User: The target is an alpha/beta fold hydrolase from Actinomycetes.

Target sequence: MLEPLTHTVMGLPMASWRRRGPGPAVVCVHGAGVSSRELLPFVGVLGRTHDTWSVDLPGFGRSGKPDDLPTVAGLADALAAWLKAAELERPCVLGESFGCQVAVELAVRFRA

Starting binder: MEDLREALARLHRLNRRSGGPYGRVAVVVFRNDGRPRIRVFPISARDERELERDAERILAAIDEAEEEARS

Predicted starting complex, target first:
């Protein structure tokens, strides 16, 4: 069953959907011009075996809208802070389209 | 680091060619030693059956990457 959640991240609300599953966490990251809702089919499949989340990046969907459009680096920073707020340690991150860039940027920043 | 740079290059090339509701997927798994494992898939799903098939391929890649991260 999909659960809507909100966490405060860097002074802004970040919305997400969660399907509780038995295995490790997976976080889905949407592309440009869409929202966390577009990845709910992935949450449906992945949620059978993983604790699966789909998050709205700042400026998208139900998340807070910053004054300026974030850069990919800024979105990765917000996503990292969101992971801490959601108490998700080293989840698998699934990025779609533009979300691929955010996911890879997050991975680069967590190196070392 | 070469794996990560290659994944970024592939992602940039694929993003320029994206279409439909799902153009590309990147799967990132963070190992306990801090090194990420990245897989990038082109997807072209236009209906729910195709989307589920692509998602199942992605799930298999996640499981494989998680297994590698434990070793």
């Amino acid at each position: 069953m999909l659960e809507p959640l909100t966490h405060t991240v860097m002074g802004l609300p970040m919305a997400s959907w969660r399907r509780r599953g038995p295995g490790p966490a997976v976080v889905c990251v949407h592309g440009a011009g869409v929202s966390s809702r577009e990845l709910l089919p992935f949450v449906g499949v992945l949620g059978r075996t993983h604790d699966t989340w789909s998050v709205d990046l700042p400026g998208f969907g139900r998340s807070g809208k910053p004054d300026d459009l974030p850069t990919v680096a800024g979105l990765a920073d917000a996503l990292a802070a969101w992971l801490k707020a959601a108490e998700l340690e080293r989840p698998c991150v699934l990025g779609e389209s533009f979300g691929c860039q955010v996911a890879v940027e997050l991975a680069v920043r967590f190196r070392a | 680091m070469e794996d990560l740079r290659e994944a970024l290059a592939r992602l940039h090339r694929l993003n320029r060619r994206s279409g439909g509701p799902y153009g590309r997927v990147a799967v990132v798994v963070f190992r306990n030693d801090g090194r990420p494992r990245i897989r990038v898939f082109p997807i072209s799903a236009r209906d729910e059956r195709e989307l589920e098939r692509d998602a199942e391929r992605i799930l298999a890649a996640i499981d494989e990457a998680e297994e590698e991260a434990r070793s």

Expert: All structures and outcomes here come from computation, not experiment.

User: Does V29→E give a better binder in the predictions?

Expert: No, a far worse one. V29, on the binder's first strand, rests against target C92, whereas the mutant has no reliable pose. Burying a charge there is probably costly. The starting design stays.

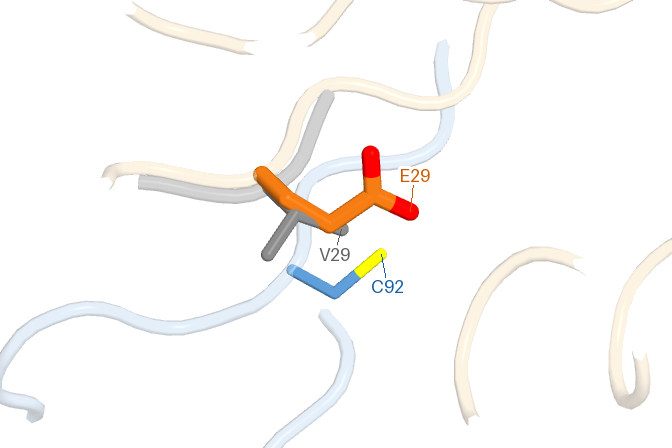
V29→E beside target C92, with the old side chain gray, the new one orange and the target blue. In every panel, a dashed line is a polar contact in that particular model; the text follows the consensus of the predictions, so the two can differ.

User: Does R24→P weaken or strengthen the predicted grip?

Expert: It strengthens it greatly, making this mutant the best design so far. Both residues form a backbone hydrogen bond with target S97. Proline may stiffen the binder's loop in a shape suited to that bond.

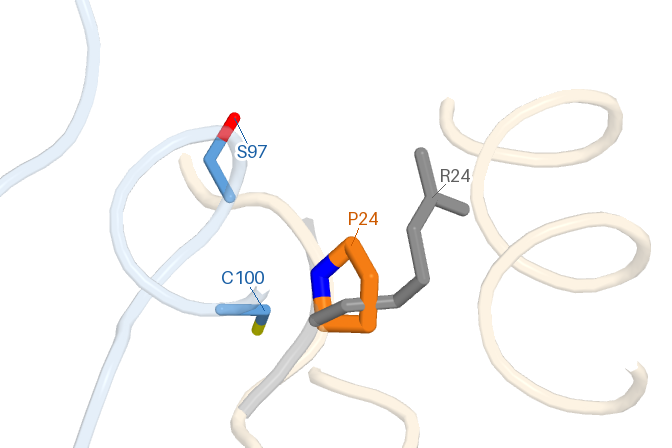
R24→P with target S97 and C100.

User: Is predicted binding diminished with M1→A, L4→V and Y22→Q together?

Expert: Yes, sharply, so they are dropped. Binder position 1 still grazes target R111 and position 4 still meets V108, while loop position 22 loses its light contact with E38 and E96. No single replacement can be blamed.

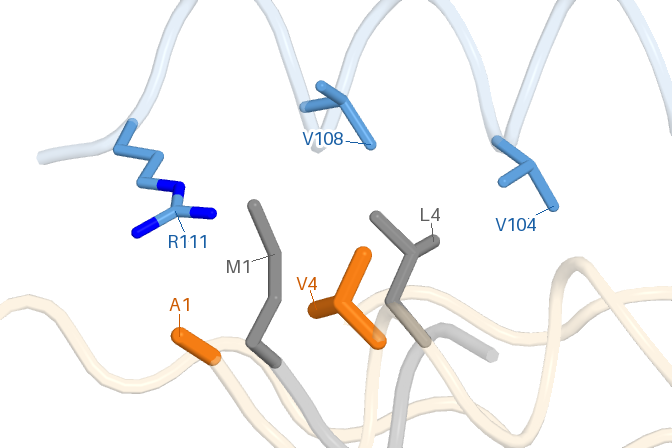
L4→V and M1→A with target V104, V108 and R111.

User: Does V27→A improve the modelled binder?

Expert: No, it is much worse and is discarded. Valine on the first strand sits against target L94, while alanine only brushes C92, V93 and L94. It probably leaves a hydrophobic gap, and it favors strands less.

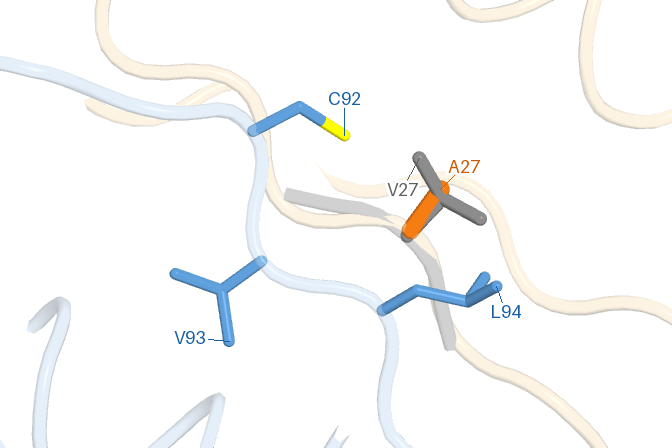
V27→A with target C92, V93 and L94.

User: What does R37→V do to the expected grip?

Expert: It strengthens it, giving the best design so far. Neither residue makes lasting target contact, though binder Y22 gains contacts with target E38, F42 and E96. The effect seems indirect; perhaps valine steadies the binder's second strand.

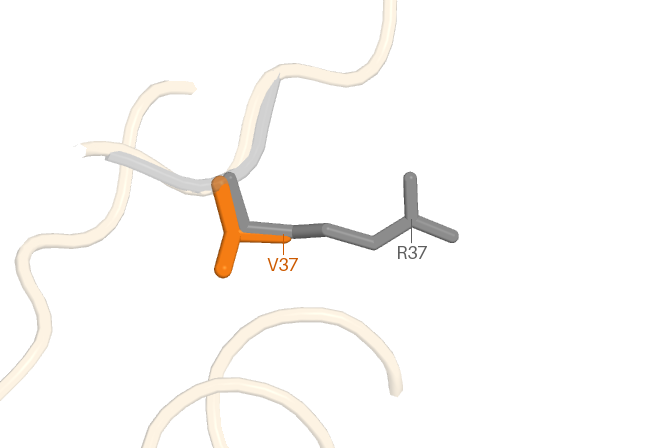
R37→V, with no target residue near enough to draw.

User: Does computed binding fall in the V28→W mutant?

Expert: Yes, steeply, and valine stays. The backbone bond to target V93 survives, and tryptophan reaches beyond A103 to V93, V104 and A107. But binder F30 loses target F110, and binder P36 loses A107, suggesting that the bulky ring crowds its neighbors away.

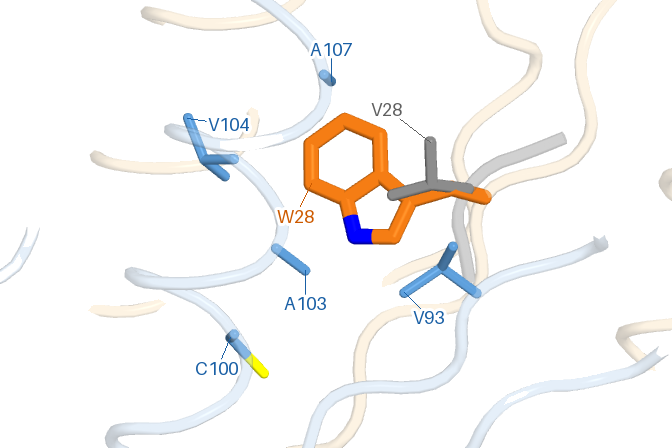
V28→W with target V93, C100, A103, V104 and A107.

User: Is L51→M predicted to make a better binder?

Expert: No, it is about the same, so leucine stays. Either side chain, on the binder's second helix, lies against target P41 and F42, which apparently accept both similarly sized hydrophobic residues.

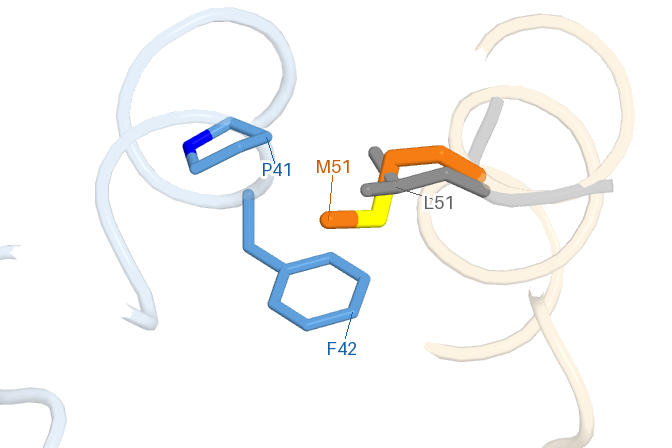
L51→M with target P41 and F42.

User: Do F30→Y, N32→R and I58→A together loosen or tighten the modelled grip?

Expert: They tighten it, and all carry forward in the best design so far. Tyrosine keeps the ring's contacts with target R90, A107 and F110, and arginine keeps the backbone bond to R90. Alanine retains target F42 but gives up L46 and L94, while binder V27 gains L94, and binder E56 and L59 gain V45. The helix may settle differently, but the credit cannot be divided.

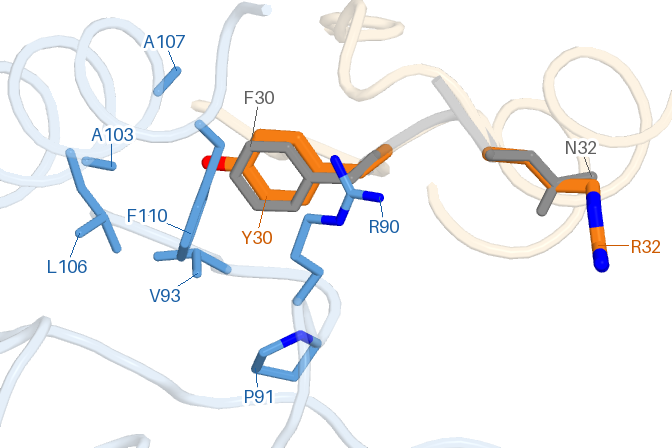
F30→Y and N32→R with target R90, P91, V93, A103, L106, A107 and F110.

User: Is predicted binding diminished by L11→A?

Expert: Yes, so it is dropped. Leucine on the first helix touches target C100, and alanine falls short. Binder L8 shifts from target V104 to C100, and binder L4 loses V108, suggesting that L11 holds the helix in position.

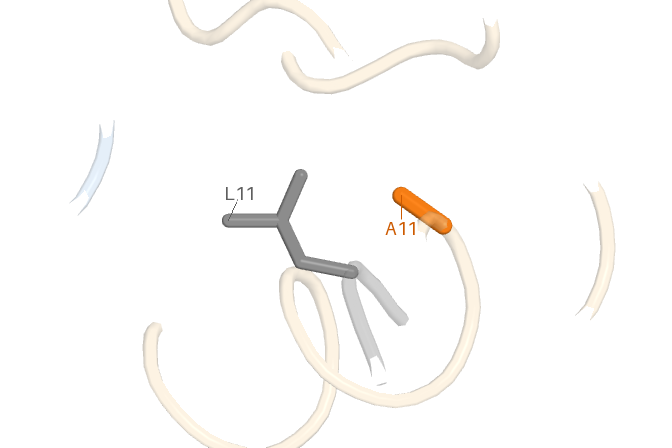
L11→A, with the old binder laid onto the new pose and no target residue near enough to draw.

User: Do D3→K, Y22→H and E56→D improve the binder's prediction?

Expert: No, they worsen it and are set aside. Lysine loses the salt bridge to target R111, and position 22 still just skims E96. The shorter aspartate loses the bridge to target R48 and most contact with V45. These losses may matter, but none is isolated here.

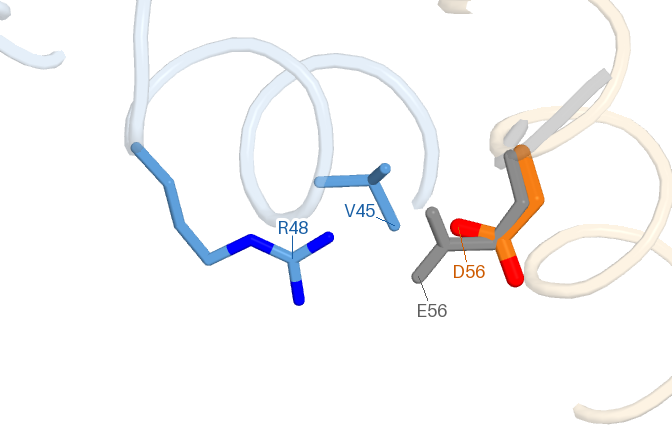
E56→D with target V45 and R48.

User: Does A26→S weaken or strengthen the computed grip?

Expert: Neither, it is essentially unchanged, and alanine stays. Both small strand residues touch target C100 and bond to G95 through the backbone, so the hydroxyl seems to add little.

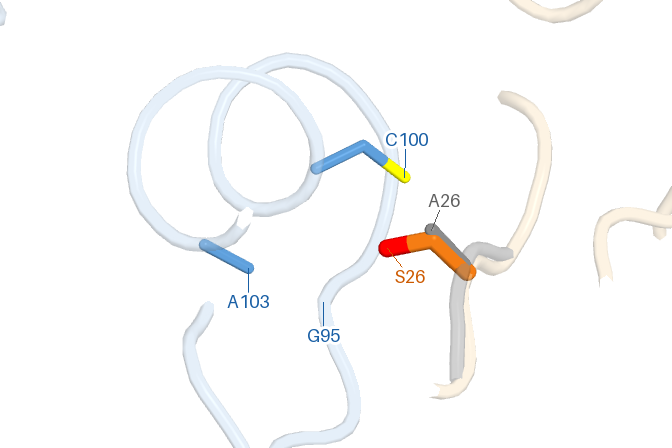
A26→S with target G95, C100 and A103.

User: Is binding expected to decline with D54→G?

Expert: Yes, and aspartate is retained. Both residues only graze target F42, so contacts don't explain it. Glycine's flexibility may destabilize the binder's second helix.

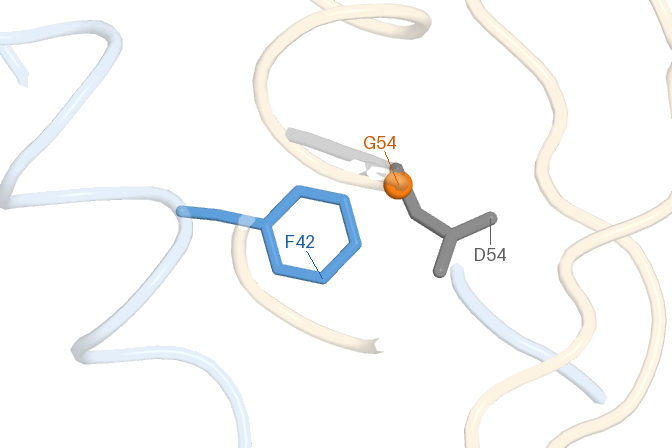
D54→G with target F42.

User: Do L11→Y, Y22→R and V29→I make a better predicted binder?

Expert: No, a worse one, so none is kept. Tyrosine adds target S97 and Q101 to its C100 contact, arginine forms salt bridges with E38 and E96, and isoleucine still meets C92. However, binder G23 loses its bond to target E96, and binder Y30 loses R90. The new contacts may disturb existing ones, though the responsible replacement is unclear.

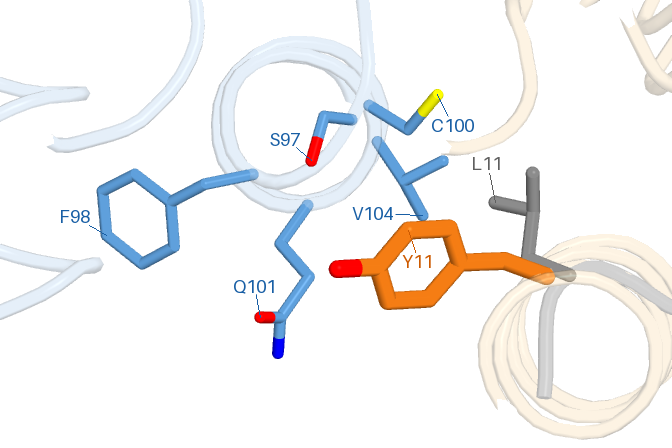
L11→Y with target S97, F98, C100, Q101 and V104.

User: Which way does N15→Y move the modelled grip?

Expert: Hardly at all, so asparagine remains. It has no stable target contact, whereas tyrosine reaches from the first helix to target S97 and Q101, hydrogen bonding to the S97 backbone. Binder R32 loses its bond to target R90, possibly offsetting that gain.

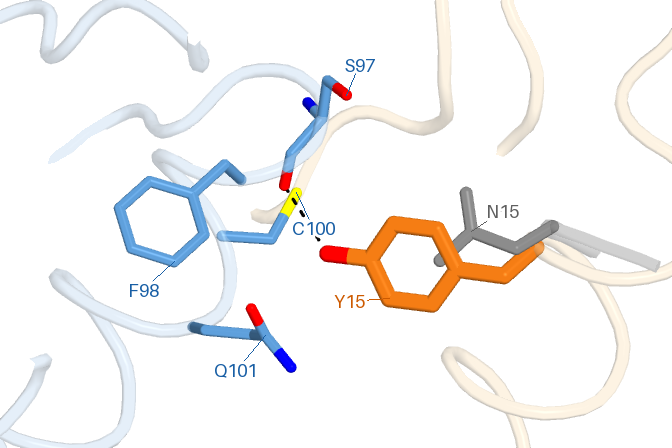
N15→Y with target S97, F98, C100 and Q101.

User: Is predicted binding diminished in the R10→E mutant?

Expert: No, it is about level, and arginine stays. Neither residue on this helix engages the target, which probably explains why reversing the charge matters so little.

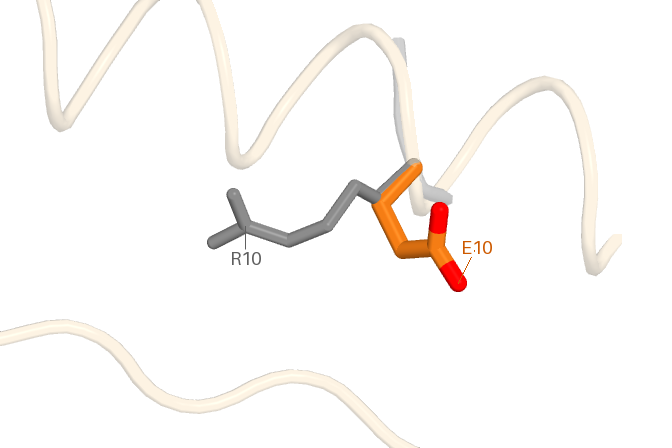
R10→E, with no target residue near enough to draw.

User: Does E56→H make a better binder in the model?

Expert: No, it is much the same, and glutamate is kept. Histidine preserves the contact with target V45 but loses the salt bridge to R48, so that bridge appears dispensable.

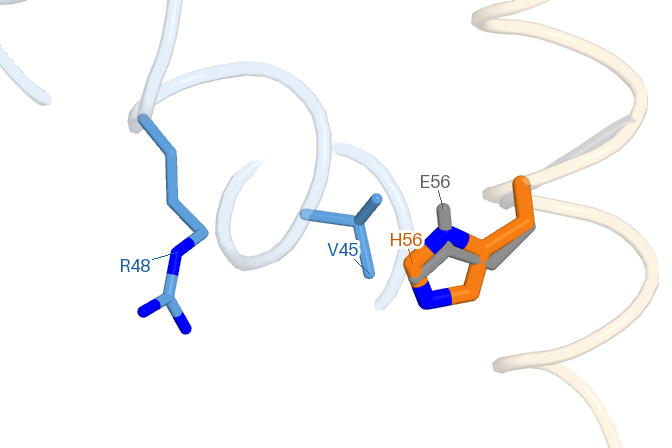
E56→H with target V45 and R48.

User: Does G23→N weaken or strengthen the expected grip?

Expert: It weakens it, so glycine remains. Glycine bonds to target E96 through its backbone, and asparagine also forms a hydrogen bond to E96. The contacts offer no clear cause; the loop before binder P24 may need glycine's conformational freedom.

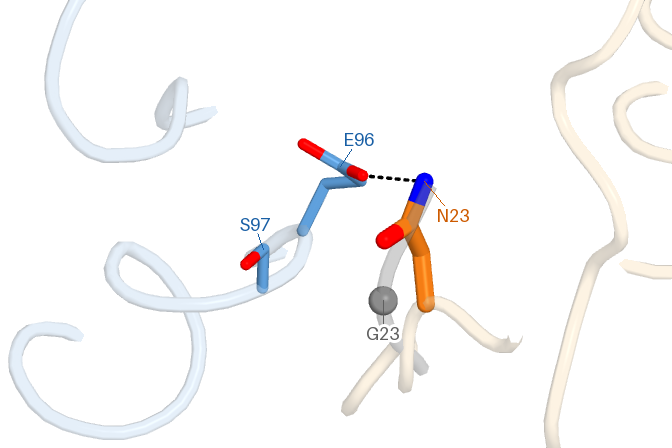
G23→N with target E96 and S97.

User: Is computed binding reduced by D33→N, P36→N and L59→V?

Expert: Yes, greatly, and they are discarded. Position 33 loses its faint contact with target R90, position 36 grazes A107 instead of R111, and valine keeps L46 but loses V45. Backbone bonds to target S97 move from binder P24 to V25, and binder V27 now pairs with G95. The strand seems to slip, though no one replacement can be singled out.

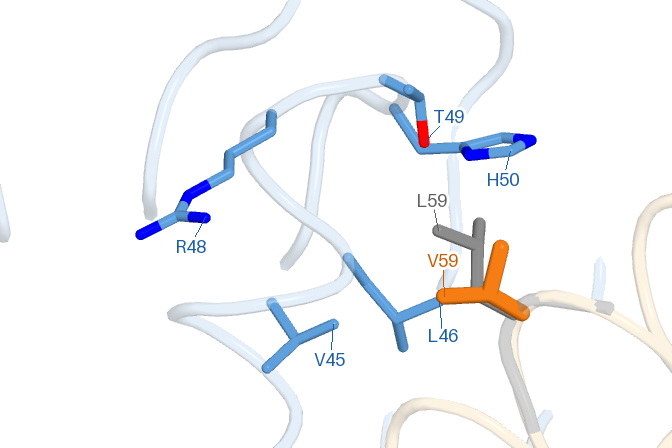
L59→V with target V45, L46, R48, T49 and H50.

User: Does V37→E yield a better predicted binder?

Expert: No, a worse one, so valine stays. Neither holds any target contact, although binder R32 loses its bond to target R90. Valine outperforms both arginine and glutamate here, consistent with a benefit from its preference for strands.

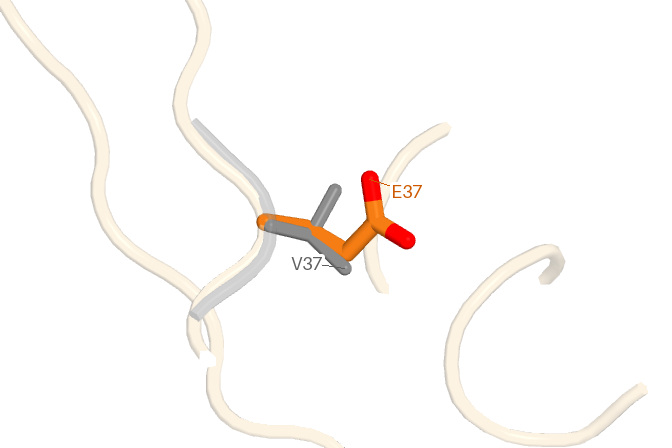
V37→E, with no target residue near enough to draw.

User: Which design is best overall?

Expert: The one carrying R24→P, F30→Y, N32→R, R37→V and I58→A. It is predicted to bind far better than the start, with a confidently modelled interface.

Final binder: MEDLREALARLHRLNRRSGGPYGPVAVVVYRRDGRPVIRVFPISARDERELERDAERALAAIDEAEEEARS

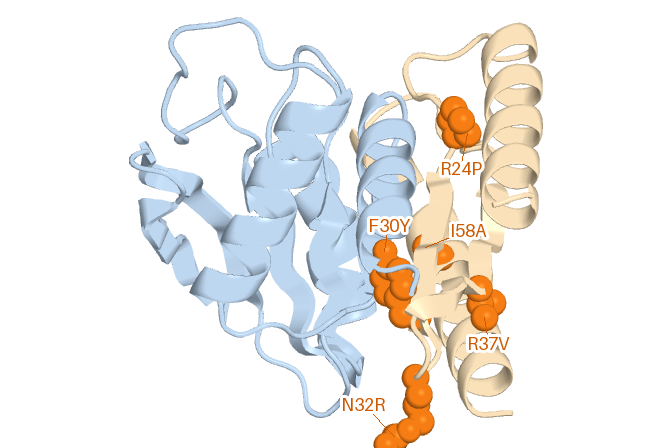
The final complex, with the target pale blue, the binder pale orange and side chains that differ from the start as orange spheres.

User: What does this target want from a binder?

Expert: The predictions favor a strand that pairs with the target's own, with binder A26 and V28 bonding to the backbone of target G95 and V93. They favor a small residue at 26, valines at 27 and 29 against target L94 and C92, and valine at 28. Glycine at 23 and proline at 24 suit the loop beside target E96 and S97, while an aromatic ring at 30 covers R90, A107 and F110.

Hydrophobic helix faces flank the strand. Binder L4, L8 and L11 meet target V108, V104 and C100, while binder L51, A55, A58, L59 and I62 cover the patch around target P41, F42, V45 and L46. Methionine also serves at 51, and valine is preferred at 37, away from the target.

The predictions disfavor glutamate at 29, tryptophan at 28, alanine at 11 or 27, asparagine at 23, glycine at 54 and the charged residues tried at 37. Extra contacts and salt bridges do not reliably help; preserving the strand pairing and its close hydrophobic fit appears to matter more.